# Changing an antibody Fv against a Fusarium stress responsive A/B barrel domain

## The starting design

The starting design was an antibody Fv set against a mostly helical face of a stress responsive A/B barrel domain from Fusarium. All structures and binding effects described here were computed, and none was measured in a laboratory.

Target: MSQPIYRVTLFKIPREEDQQKVLDIYNSMPPRVLKGRRPYVRLVTVGKPKPDQRAQGFTVAAVSRFDTPDDMAFYDNECPCHAELKTFAKSVHEGMVMVYFDNELLSI

Starting design: VH: EVQLQQSGPELVKPGASVKISCKASGYIFTYYAMNWVKQSHGKNLEWIGLIIPYNDKIRYNQKFKGKATLTVDKSSRTAYMELLSLTSEDSAVYYCARSFLLLMLFNVWGAGTTVTVSS VL: DIQMTQTTSSLSASLGDRVTISCRASQDIRNRLHWYQQKPDGTVNLLIFYAKNLQSGVPSRFSGSGSGTDYSLTISNLEQEDIATYFCQQGLIEPVTFGGGTKLEIK

Folding the sequences together gives this model.
């Protein structure tokens, strides 16, 4: 079985109402991001980073999980919910970071 | 290719009703909202309202409440608008237009349906 | 309701010209401003979304600018196919509203 992929997305969005709009778009996803009855993306969490100088100006954070690389590709290339997010975020962010990775945390 | 195919022109008498259609293809019908826009005299565009096929939720421009009724048939991927109690003021071209659920921008338009109200 | 004003209803220009079409909102719309092209046959296409973002497939000679209440669409190197009416639309507050349109003709 393939390992799930974890993905962290951070945005620098200056206006608080725009930050909230991005959160609203993310919160609209869970009932809609399905292939049949199976979700192709799981939103682990979304939120606004707390004030901290190490936050480097990022104001929205999302953590998502994909069961397979094909599910992440579908989210990136074919998902209408993600297309909506990208359309809005492109208009309001001043920077973004996205990383994705396998979970390397050992169960002991 | 995303397409919205609208029904043909309508010639109707004052006081009658008309129902026009907009058939969607090339995208997942339930993931977007369907909007209707009126264009009077080839110039003025007015948003009539939208319907969300996923849950049948409808939002109207207050000006068109009581004039327009929006419905969908998910199995045929078709949106409908019924115009009631027609007057000459209702003579226009009516467009269907697709938007995202939370963003009010119209990224795909139908070709328009001309409605002519004459005695 | 937010009023959208395009003061120039008709505009005539030559091939190769640079033209600018203005749109003003009655209040700050925070870049929720979209531009549409309506061809003479009635076909409507989205050109620009959120003031300055070019829709996929739209030629790079189209650009958008502005903020707050004042927005512009610029067409550089005008071509015959650009004969159309151009509409702005605000997407901040329902009912969404359109400008009155600017008809562009090639002289």
């Amino acid at each position: 079985m393939s390992q799930p992929i974890y993905r962290v997305t951070l945005f620098k969005i200056p206006r608080e109402e725009d930050q909230q709009k991005v959160l609203d778009i993310y919160n609209s996803m869970p009932p809609r991001v399905l292939k049949g009855r199976r979700p192709y993306v799981r939103l682990v969490t979304v939120g606004k980073p707390k004030p901290d100088q190490r936050a480097q100006g990022f104001t929205v954070a999302a953590v998502s999980r994909f069961d397979t690389p094909d599910d992440m590709a579908f989210y990136d290339n074919e998902c209408p919910c993600h297309a909506e997010l990208k359309t809005f975020a492109k208009s309001v962010h001043e920077g973004m970071v996205m990383v994705y990775f396998d979970n390397e945390l050992l169960s002991i | 290719e995303v397409q919205l195919q609208q029904s043909g022109p309508e010639l109707v008498k004052p006081g009658a009703s008309v129902k026009i259609s907009c058939k969607a293809s090339g995208y997942i019908f339930t993931y977007y909202a369907m909007n209707w826009v009126k264009q009077s005299h080839g110039k003025n565009l007015e948003w009539i309202g939208l319907i969300i096929p996923y849950n049948d939720k409808i939002r109207y421009n207050q000006k068109f409440k009581g004039k327009a009724t929006l419905t969908v048939d998910k199995s045929s991927r078709t949106a409908y608008m019924e115009l009631l109690s027609l007057t000459s003021e209702d003579s226009a071209v009516y467009y269907c237009a697709r938007s995202f659920l939370l963003l009010m921008l119209f990224n795909v338009w139908g070709a328009g349906t001309t409605v002519t109200v004459s005695s | 309701d937010i009023q959208m004003t395009q003061t120039t209803s008709s505009l005539s220009a030559s091939l190769g010209d640079r033209v600018t079409i203005s749109c003003r909102a009655s209040q700050d719309i925070r870049n929720r401003l979209h531009w549409y092209q309506q061809k003479p046959d009635g076909t409507v296409n989205l050109l620009i979304f959120y003031a300055k973002n070019l829709q996929s497939g739209v030629p790079s000679r189209f650009s958008g600018s502005g903020s707050g209440t004042d927005y512009s669409l610029t067409i550089s190197n005008l071509e015959q196919e650009d004969i159309a009416t151009y509409f702005c639309q605000q997407g901040l507050i329902e009912p969404v509203t359109f400008g009155g349109g600017t008809k562009l003709e090639i002289k």

Numbering is sequential along each chain. Binder residues are labelled heavy or light, and all others belong to the target.

The third heavy-chain binding loop, CDR-H3, sat at the centre. The backbone of heavy Leu101, Leu102 and Leu103 hydrogen-bonded to target Glu84, and that of heavy Leu102 also to Lys21. Heavy Phe100 lay against Ala83, Glu84 and Thr87, heavy Leu101 against target Arg32, and heavy Leu103 against Glu84, Thr87 and Phe88.

On one flank, heavy Tyr31 and heavy Tyr32 rested on Pro80. On the other, light Arg30 formed a salt bridge with Glu17, while light Arg32 paired with Asp18 and touched Phe88. Light Phe49 met Thr87, and light Tyr50 covered Phe88 and Ser91.

Each candidate was made from the best design so far, called the parent, and compared with it.

## Candidate 1: heavy leucine 101 to phenylalanine; light arginine 32 to phenylalanine and lysine 52 to glutamine

Our model estimated that these changes greatly diminished binding. It found no reliable pose, so only the old contacts offered clues. Phenylalanine could not preserve the salt bridge from light Arg32 to Asp18, and a ring at heavy 101 may have crowded the loop near target Arg32. Light Lys52 had no steady contact to lose.

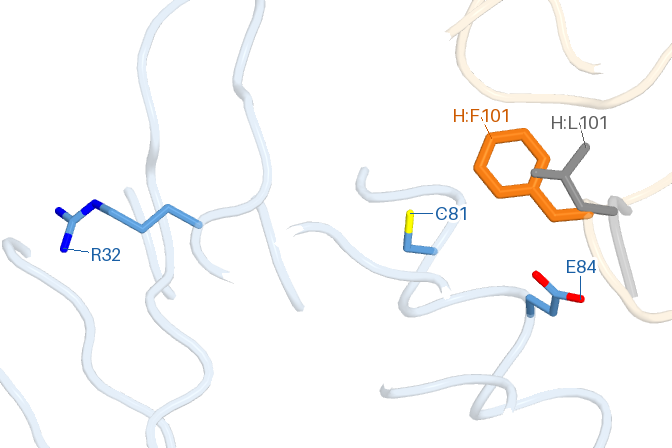
Heavy leucine 101 to phenylalanine beside target Arg32, Cys81 and Glu84, with the old side chain gray, the new one orange and target residues blue. Dashes in these pictures mark polar contacts in a single prediction; a bond that most other predictions lack is treated as absent in the text.

## Candidate 2: heavy leucine 101 to isoleucine

The model's guess was that isoleucine left binding about unchanged. Heavy Ile101 no longer leaned on target Arg32 but kept its backbone hydrogen bond to Glu84, and contacts appeared elsewhere, including light Arg30 against Arg15. Leucine itself seemed dispensable here, but with no gain the parent stayed.

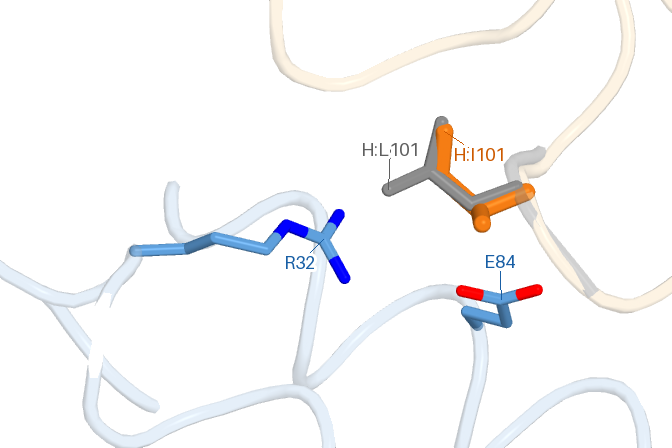
Heavy leucine 101 to isoleucine, with target Arg32 and Glu84.

## Candidate 3: heavy tyrosine 31 to glycine and leucine 105 to isoleucine; light isoleucine 93 to threonine

With these changes made, the parent was predicted to be outperformed. Heavy Tyr31 had touched Pro80 and hydrogen-bonded to the backbone of target Arg32 and Leu34. Glycine instead bonded to target Arg32 through its own backbone, and light Asn53 gained contact with Ser91.

Heavy 105 only grazed Thr87 before and after, and light 93 had no steady contact in either form. The contacts did not clearly explain the gain. All three changes were carried forward.

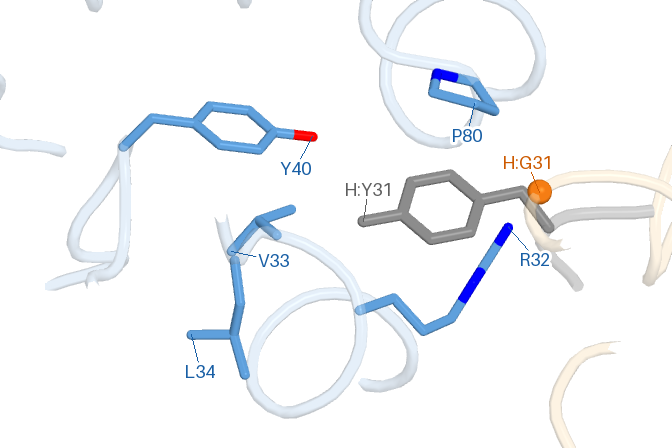
Heavy tyrosine 31 to glycine, with target Arg32, Leu34 and Pro80.

## Candidate 4: heavy leucine 103 to valine

Predicted affinity after the change to valine was about the same. The shorter side chain no longer reached Thr87 or Phe88, although the residue kept its packing and backbone hydrogen bond with Glu84. Neighbouring heavy Leu102 stopped resting against Glu84. A smaller nonpolar residue was apparently adequate, but it was not adopted.

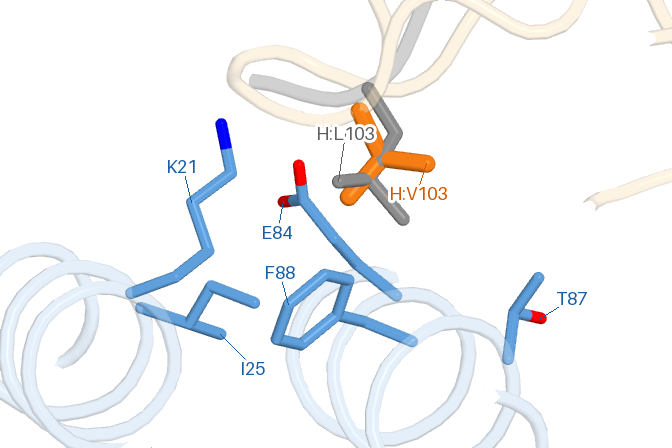
Heavy leucine 103 to valine, with target Glu84, Thr87 and Phe88.

## Candidate 5: heavy phenylalanine 100 to isoleucine

Introduced into the parent, isoleucine produced a large loss in predicted binding. The ring had spanned Ala83, Glu84 and Thr87, and without it the model could not place the antibody with confidence. Since isoleucine is also hydrophobic, this helical surface probably needed the ring's breadth or flat shape.

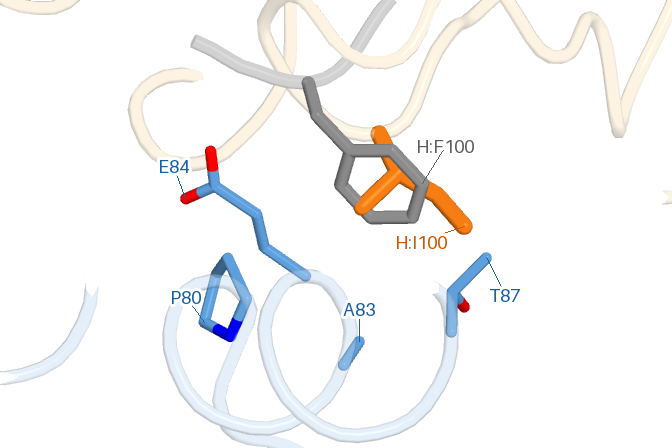
Heavy phenylalanine 100 to isoleucine, with target Ala83, Glu84 and Thr87.

## Candidate 6: heavy leucine 101 to proline

Our model estimated that proline boosted binding. Heavy Pro101 still lay against target Arg32 but, lacking an amide hydrogen, gave up the backbone bond to Glu84. Heavy Tyr54 gained contact with Pro31. Meanwhile heavy Gly31 lost its bond to target Arg32, heavy Leu102 left Asp24, and light Asn53 left Ser91.

Proline restricts the backbone, so it may have held the loop in a binding shape well enough to outweigh those losses. This candidate became the parent.

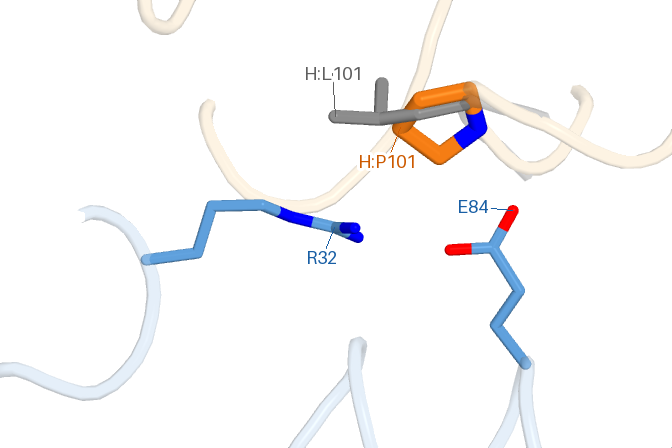
Heavy leucine 101 to proline, with target Arg32 and Glu84.

## Candidate 7: heavy glycine 31 to valine, leucine 102 to tyrosine and leucine 103 to arginine; light tyrosine 50 to threonine

The prediction was that this set weakened binding severely, and no dependable pose emerged. Heavy Leu102 had met Ile25, while heavy Leu103 and light Tyr50 had both met Phe88. Bringing a charge to this hydrophobic patch while removing a ring from it was a plausible cause, though the changes could not be separated.

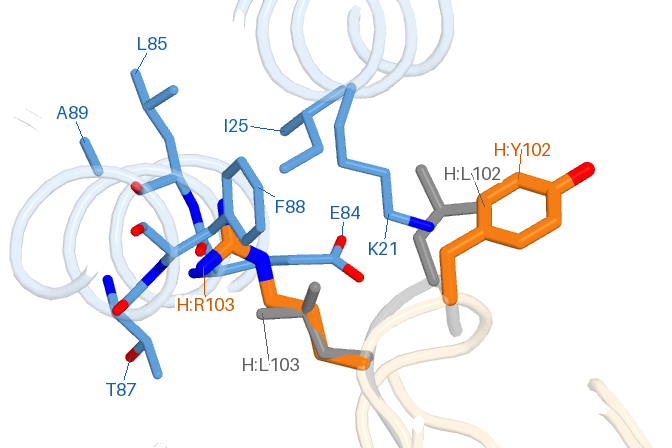
Heavy leucine 102 to tyrosine and leucine 103 to arginine, laid onto the parent's pose near target Ile25, Glu84 and Phe88.

## Candidate 8: heavy tyrosine 32 to arginine, phenylalanine 100 to aspartate and leucine 102 to phenylalanine; light tyrosine 50 to threonine

If these changes went ahead, the parent was expected to remain by far the better binder. The model could not settle on a complex. The rings that had covered Pro80, Ala83 and Ser91 were gone, and aspartate at heavy 100 would have put a negative charge beside Glu84, probably adding repulsion.

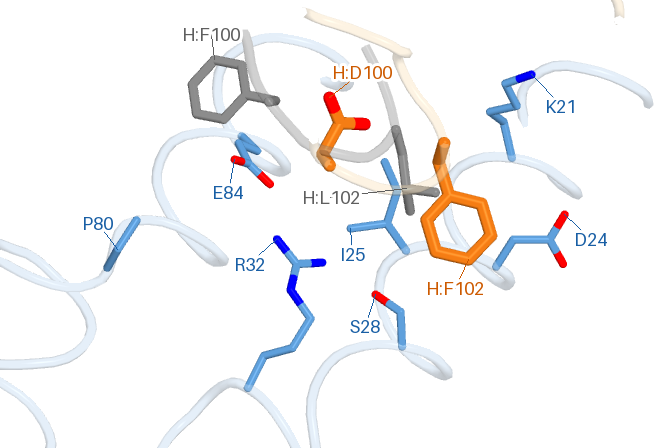
Heavy leucine 102 to phenylalanine and phenylalanine 100 to aspartate, with target Ile25, Pro80 and Glu84.

## Candidate 9: heavy phenylalanine 100 to methionine, proline 101 to glutamine, leucine 102 to phenylalanine and leucine 103 to threonine

Computed affinity after these changes was sharply reduced, with no trustworthy pose to inspect. The stretch surrounding Glu84 had lost its ring at heavy 100 and its proline, and had become more polar at heavy 103. Any of these could have disturbed the fit.

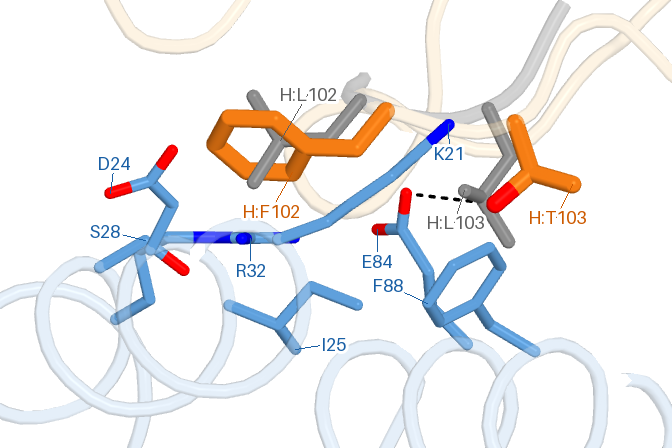
Heavy leucine 102 to phenylalanine and leucine 103 to threonine, with target Ile25, Glu84 and Phe88.

## Candidate 10: heavy leucine 102 to phenylalanine; light arginine 32 to leucine and tyrosine 50 to glutamate

Introduced into the parent, this trio produced a large loss in modelled binding. Heavy Phe102 kept the backbone bonds to Lys21 and Glu84, still met Ile25 and also reached Ser28, although heavy Phe100 slipped off Thr87.

Light Leu32 made no steady contact where arginine had paired with Asp18, and light Glu50 only skimmed the surface that tyrosine had covered. The light-chain changes therefore looked the likelier cause, even though light Arg30 picked up a salt bridge to Asp18.

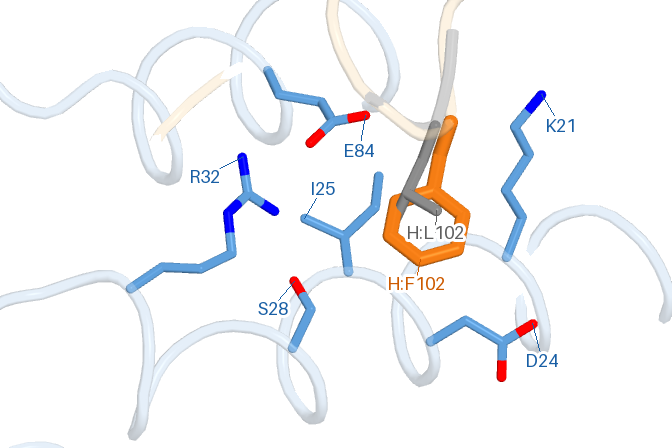
Heavy leucine 102 to phenylalanine, with target Lys21, Ile25, Ser28 and Glu84.

## Candidate 11: light arginine 30 to lysine, arginine 32 to phenylalanine and lysine 52 to glutamine

Our model estimated that these changes diminished binding. Light Lys30 preserved the salt bridge to Glu17, and light 52 still had no steady partner. Light Phe32 rested on Phe88 but could not pair with Asp18. That missing charge pair was the most evident explanation, and new packing elsewhere, such as light Tyr50 on Val92, apparently did not repay it.

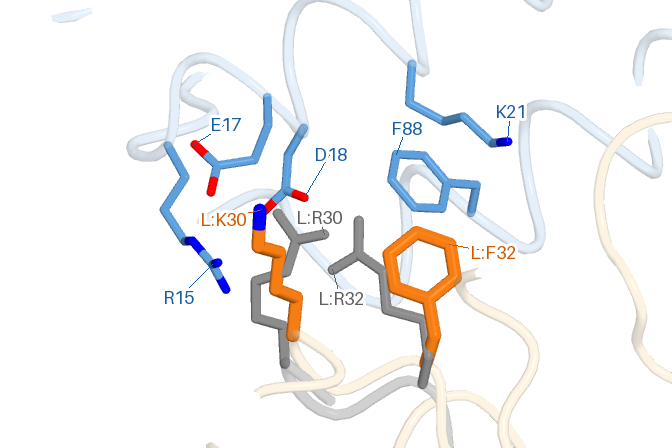
Light arginine 30 to lysine and arginine 32 to phenylalanine, with target Glu17, Asp18 and Phe88.

## Candidate 12: heavy isoleucine 28 to tryptophan, tyrosine 54 to leucine and isoleucine 58 to threonine; light phenylalanine 49 to isoleucine

The model's guess was that this combination strengthened binding. Heavy Ile28 had reached only Pro80, whereas tryptophan also lay against Tyr40 and Phe74. Its broad indole ring suits such a cluster of aromatic and proline rings.

Heavy Leu54 kept contact with target Arg32 but lost Pro31, light Ile49 only brushed Thr87, and heavy 58 remained without a steady contact. Tryptophan was thus the likeliest contributor, although it was never tested alone. All four changes entered the parent.

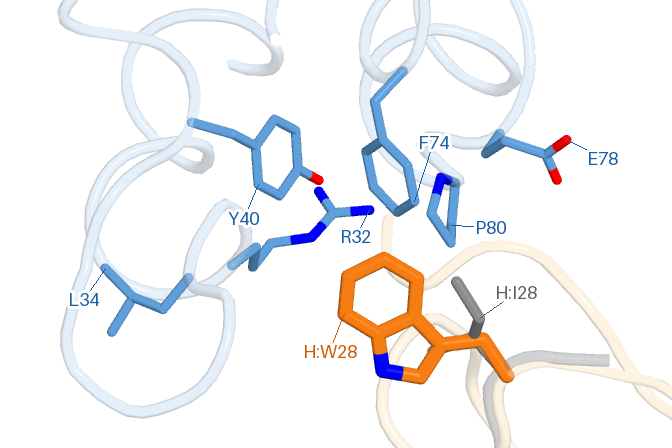
Heavy isoleucine 28 to tryptophan, with target Tyr40, Phe74 and Pro80.

## Candidate 13: heavy glycine 31 to phenylalanine, leucine 54 to tyrosine and isoleucine 105 to leucine; light arginine 32 to histidine

With these changes made, the parent was predicted to be much the better binder. The antibody shifted on the target. Heavy Phe31 met Met72, Ala73, Asp76 and target Tyr100, while heavy Tyr54 hydrogen-bonded to Asp70. Light His32 bonded to the backbone of target His93 in place of the Asp18 salt bridge.

At the centre, heavy Pro101 lost its packing with target Arg32, as did heavy Leu102 with Glu84. The new contacts seemed a poor exchange for the original arrangement.

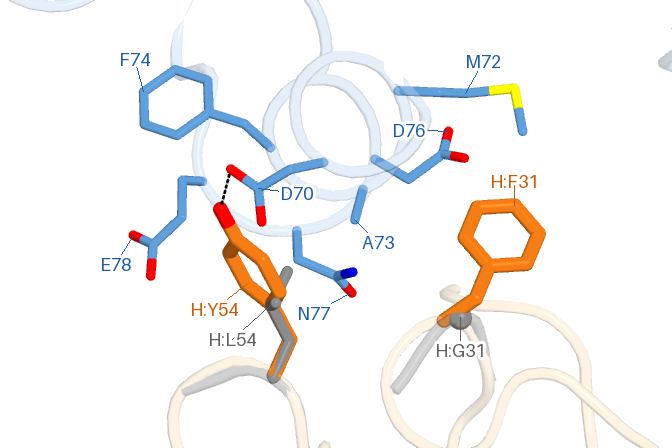
Heavy glycine 31 to phenylalanine and leucine 54 to tyrosine, with the parent laid onto the candidate's pose near target Asp70, Met72, Ala73 and Asp76.

## Candidate 14: heavy tyrosine 32 to arginine, leucine 102 to alanine and leucine 103 to methionine; light tyrosine 50 to valine

Predicted affinity after these changes was greatly reduced, and the antibody's placement was uncertain. Alanine at heavy 102 was probably too short to reach Ile25, and the tyrosine rings that had covered Pro80, Phe88 and Ser91 were removed. The share due to each change was unknown.

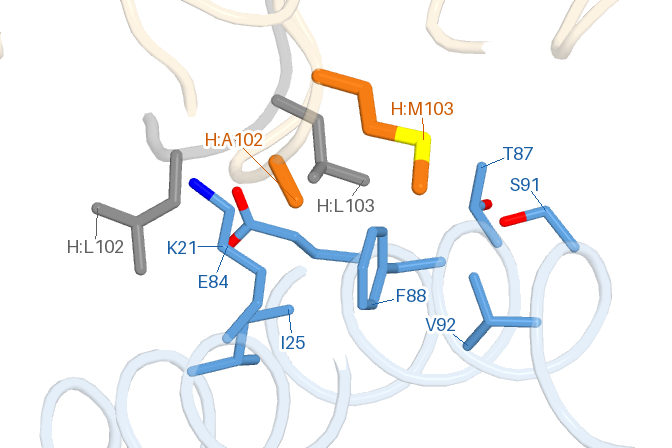
Heavy leucine 102 to alanine and leucine 103 to methionine, laid onto the parent's pose near target Ile25, Glu84 and Phe88.

## Candidate 15: heavy leucine 103 to asparagine

Introduced into the parent, asparagine produced a large loss in computed binding. It kept the existing contacts with Glu84 and added a hydrogen bond to that residue's backbone, but lost Thr87 and Phe88.

Valine had given up the same packing in an earlier parent at no clear cost, so polarity was the better explanation. Burying an amide strips it of water, a penalty that the new hydrogen bond probably failed to cover.

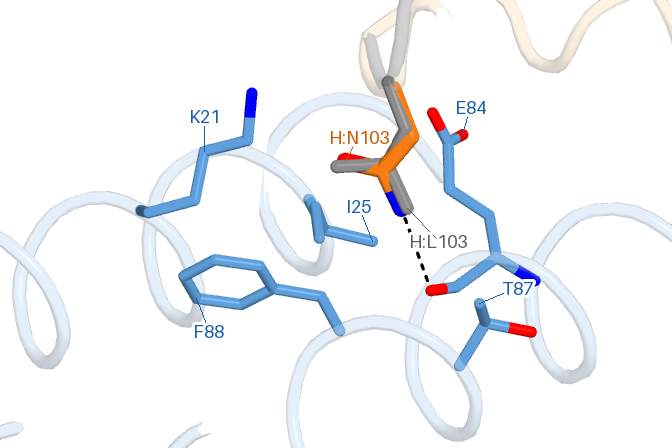
Heavy leucine 103 to asparagine, with target Glu84, Thr87 and Phe88.

## Candidate 16: light isoleucine 49 to histidine

Our model estimated that histidine did not appreciably change binding. Both side chains only grazed Thr87, suggesting that this framework position was peripheral enough to accept quite different chemistry. The parent kept isoleucine.

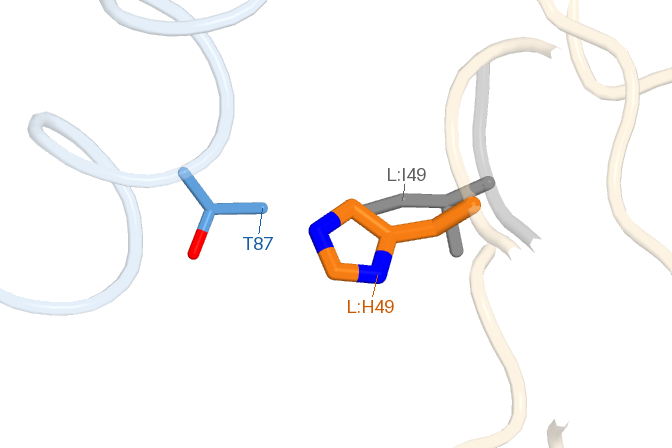
Light isoleucine 49 to histidine, with target Thr87.

## Candidate 17: heavy phenylalanine 100 to threonine, leucine 102 to phenylalanine and leucine 103 to tryptophan

The prediction was that these changes weakened binding drastically, and no convincing pose was found. Removing the ring that covered Ala83, Glu84 and Thr87 may have been enough, as in candidate 5. The larger rings at heavy 102 and 103 could also have crowded Ile25 and Phe88.

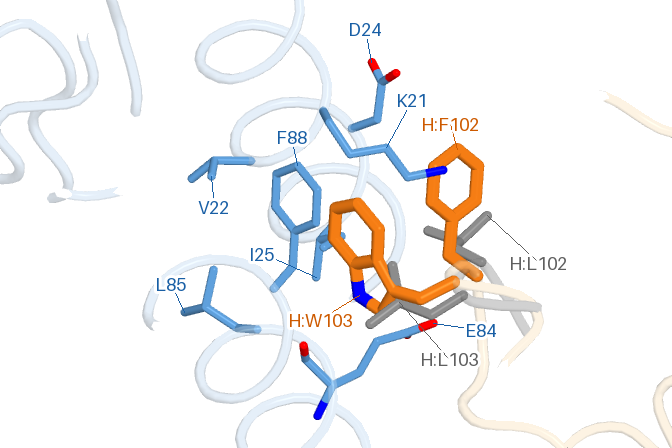
Heavy leucine 103 to tryptophan and leucine 102 to phenylalanine, laid onto the parent's pose near target Ile25, Glu84 and Phe88.

## The final design

Candidate 12 was the best overall, with a confidently modelled interface and far better predicted binding than the start. It carried heavy Gly31, heavy Ile105 and light Thr93 from candidate 3, and heavy Pro101 from candidate 6. To these it added heavy Trp28, Leu54 and Thr58, along with light Ile49.

Final design: VH: EVQLQQSGPELVKPGASVKISCKASGYWFTGYAMNWVKQSHGKNLEWIGLIIPLNDKTRYNQKFKGKATLTVDKSSRTAYMELLSLTSEDSAVYYCARSFPLLMIFNVWGAGTTVTVSS VL: DIQMTQTTSSLSASLGDRVTISCRASQDIRNRLHWYQQKPDGTVNLLIIYAKNLQSGVPSRFSGSGSGTDYSLTISNLEQEDIATYFCQQGLTEPVTFGGGTKLEIK

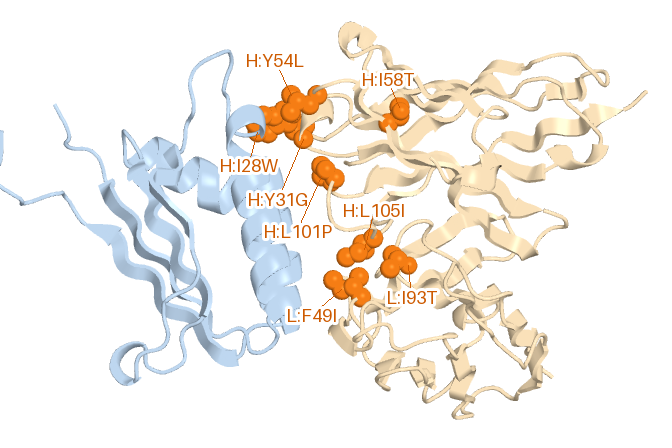
The final complex, with the target pale blue, the binder pale orange and side chains that differ from the start as orange spheres.

## What this target wants from a binder

The predictions favored a CDR-H3 whose backbone hydrogen-bonded to Glu84 and Lys21 while nonpolar side chains covered the surrounding helices. That meant phenylalanine at heavy 100, proline at heavy 101, and leucine or valine at heavy 103. Heavy Leu102 fitted against Ile25, although no alternative there was tested alone.

On the flanks, where the evidence came from combined changes, they favored rings and complementary charges. Heavy Trp28 lay against Tyr40, Phe74 and Pro80, heavy Tyr32 against Pro80, and light Tyr50 against Phe88 and Ser91. Positive side chains at light 30 and 32 faced Glu17 and Asp18. Light 49 was tolerant.

The predictions argued against removing the ring at heavy 100 or placing a polar side chain at heavy 103. Less directly, they also disfavored giving up light Tyr50 or the salt bridge between light Arg32 and target Asp18.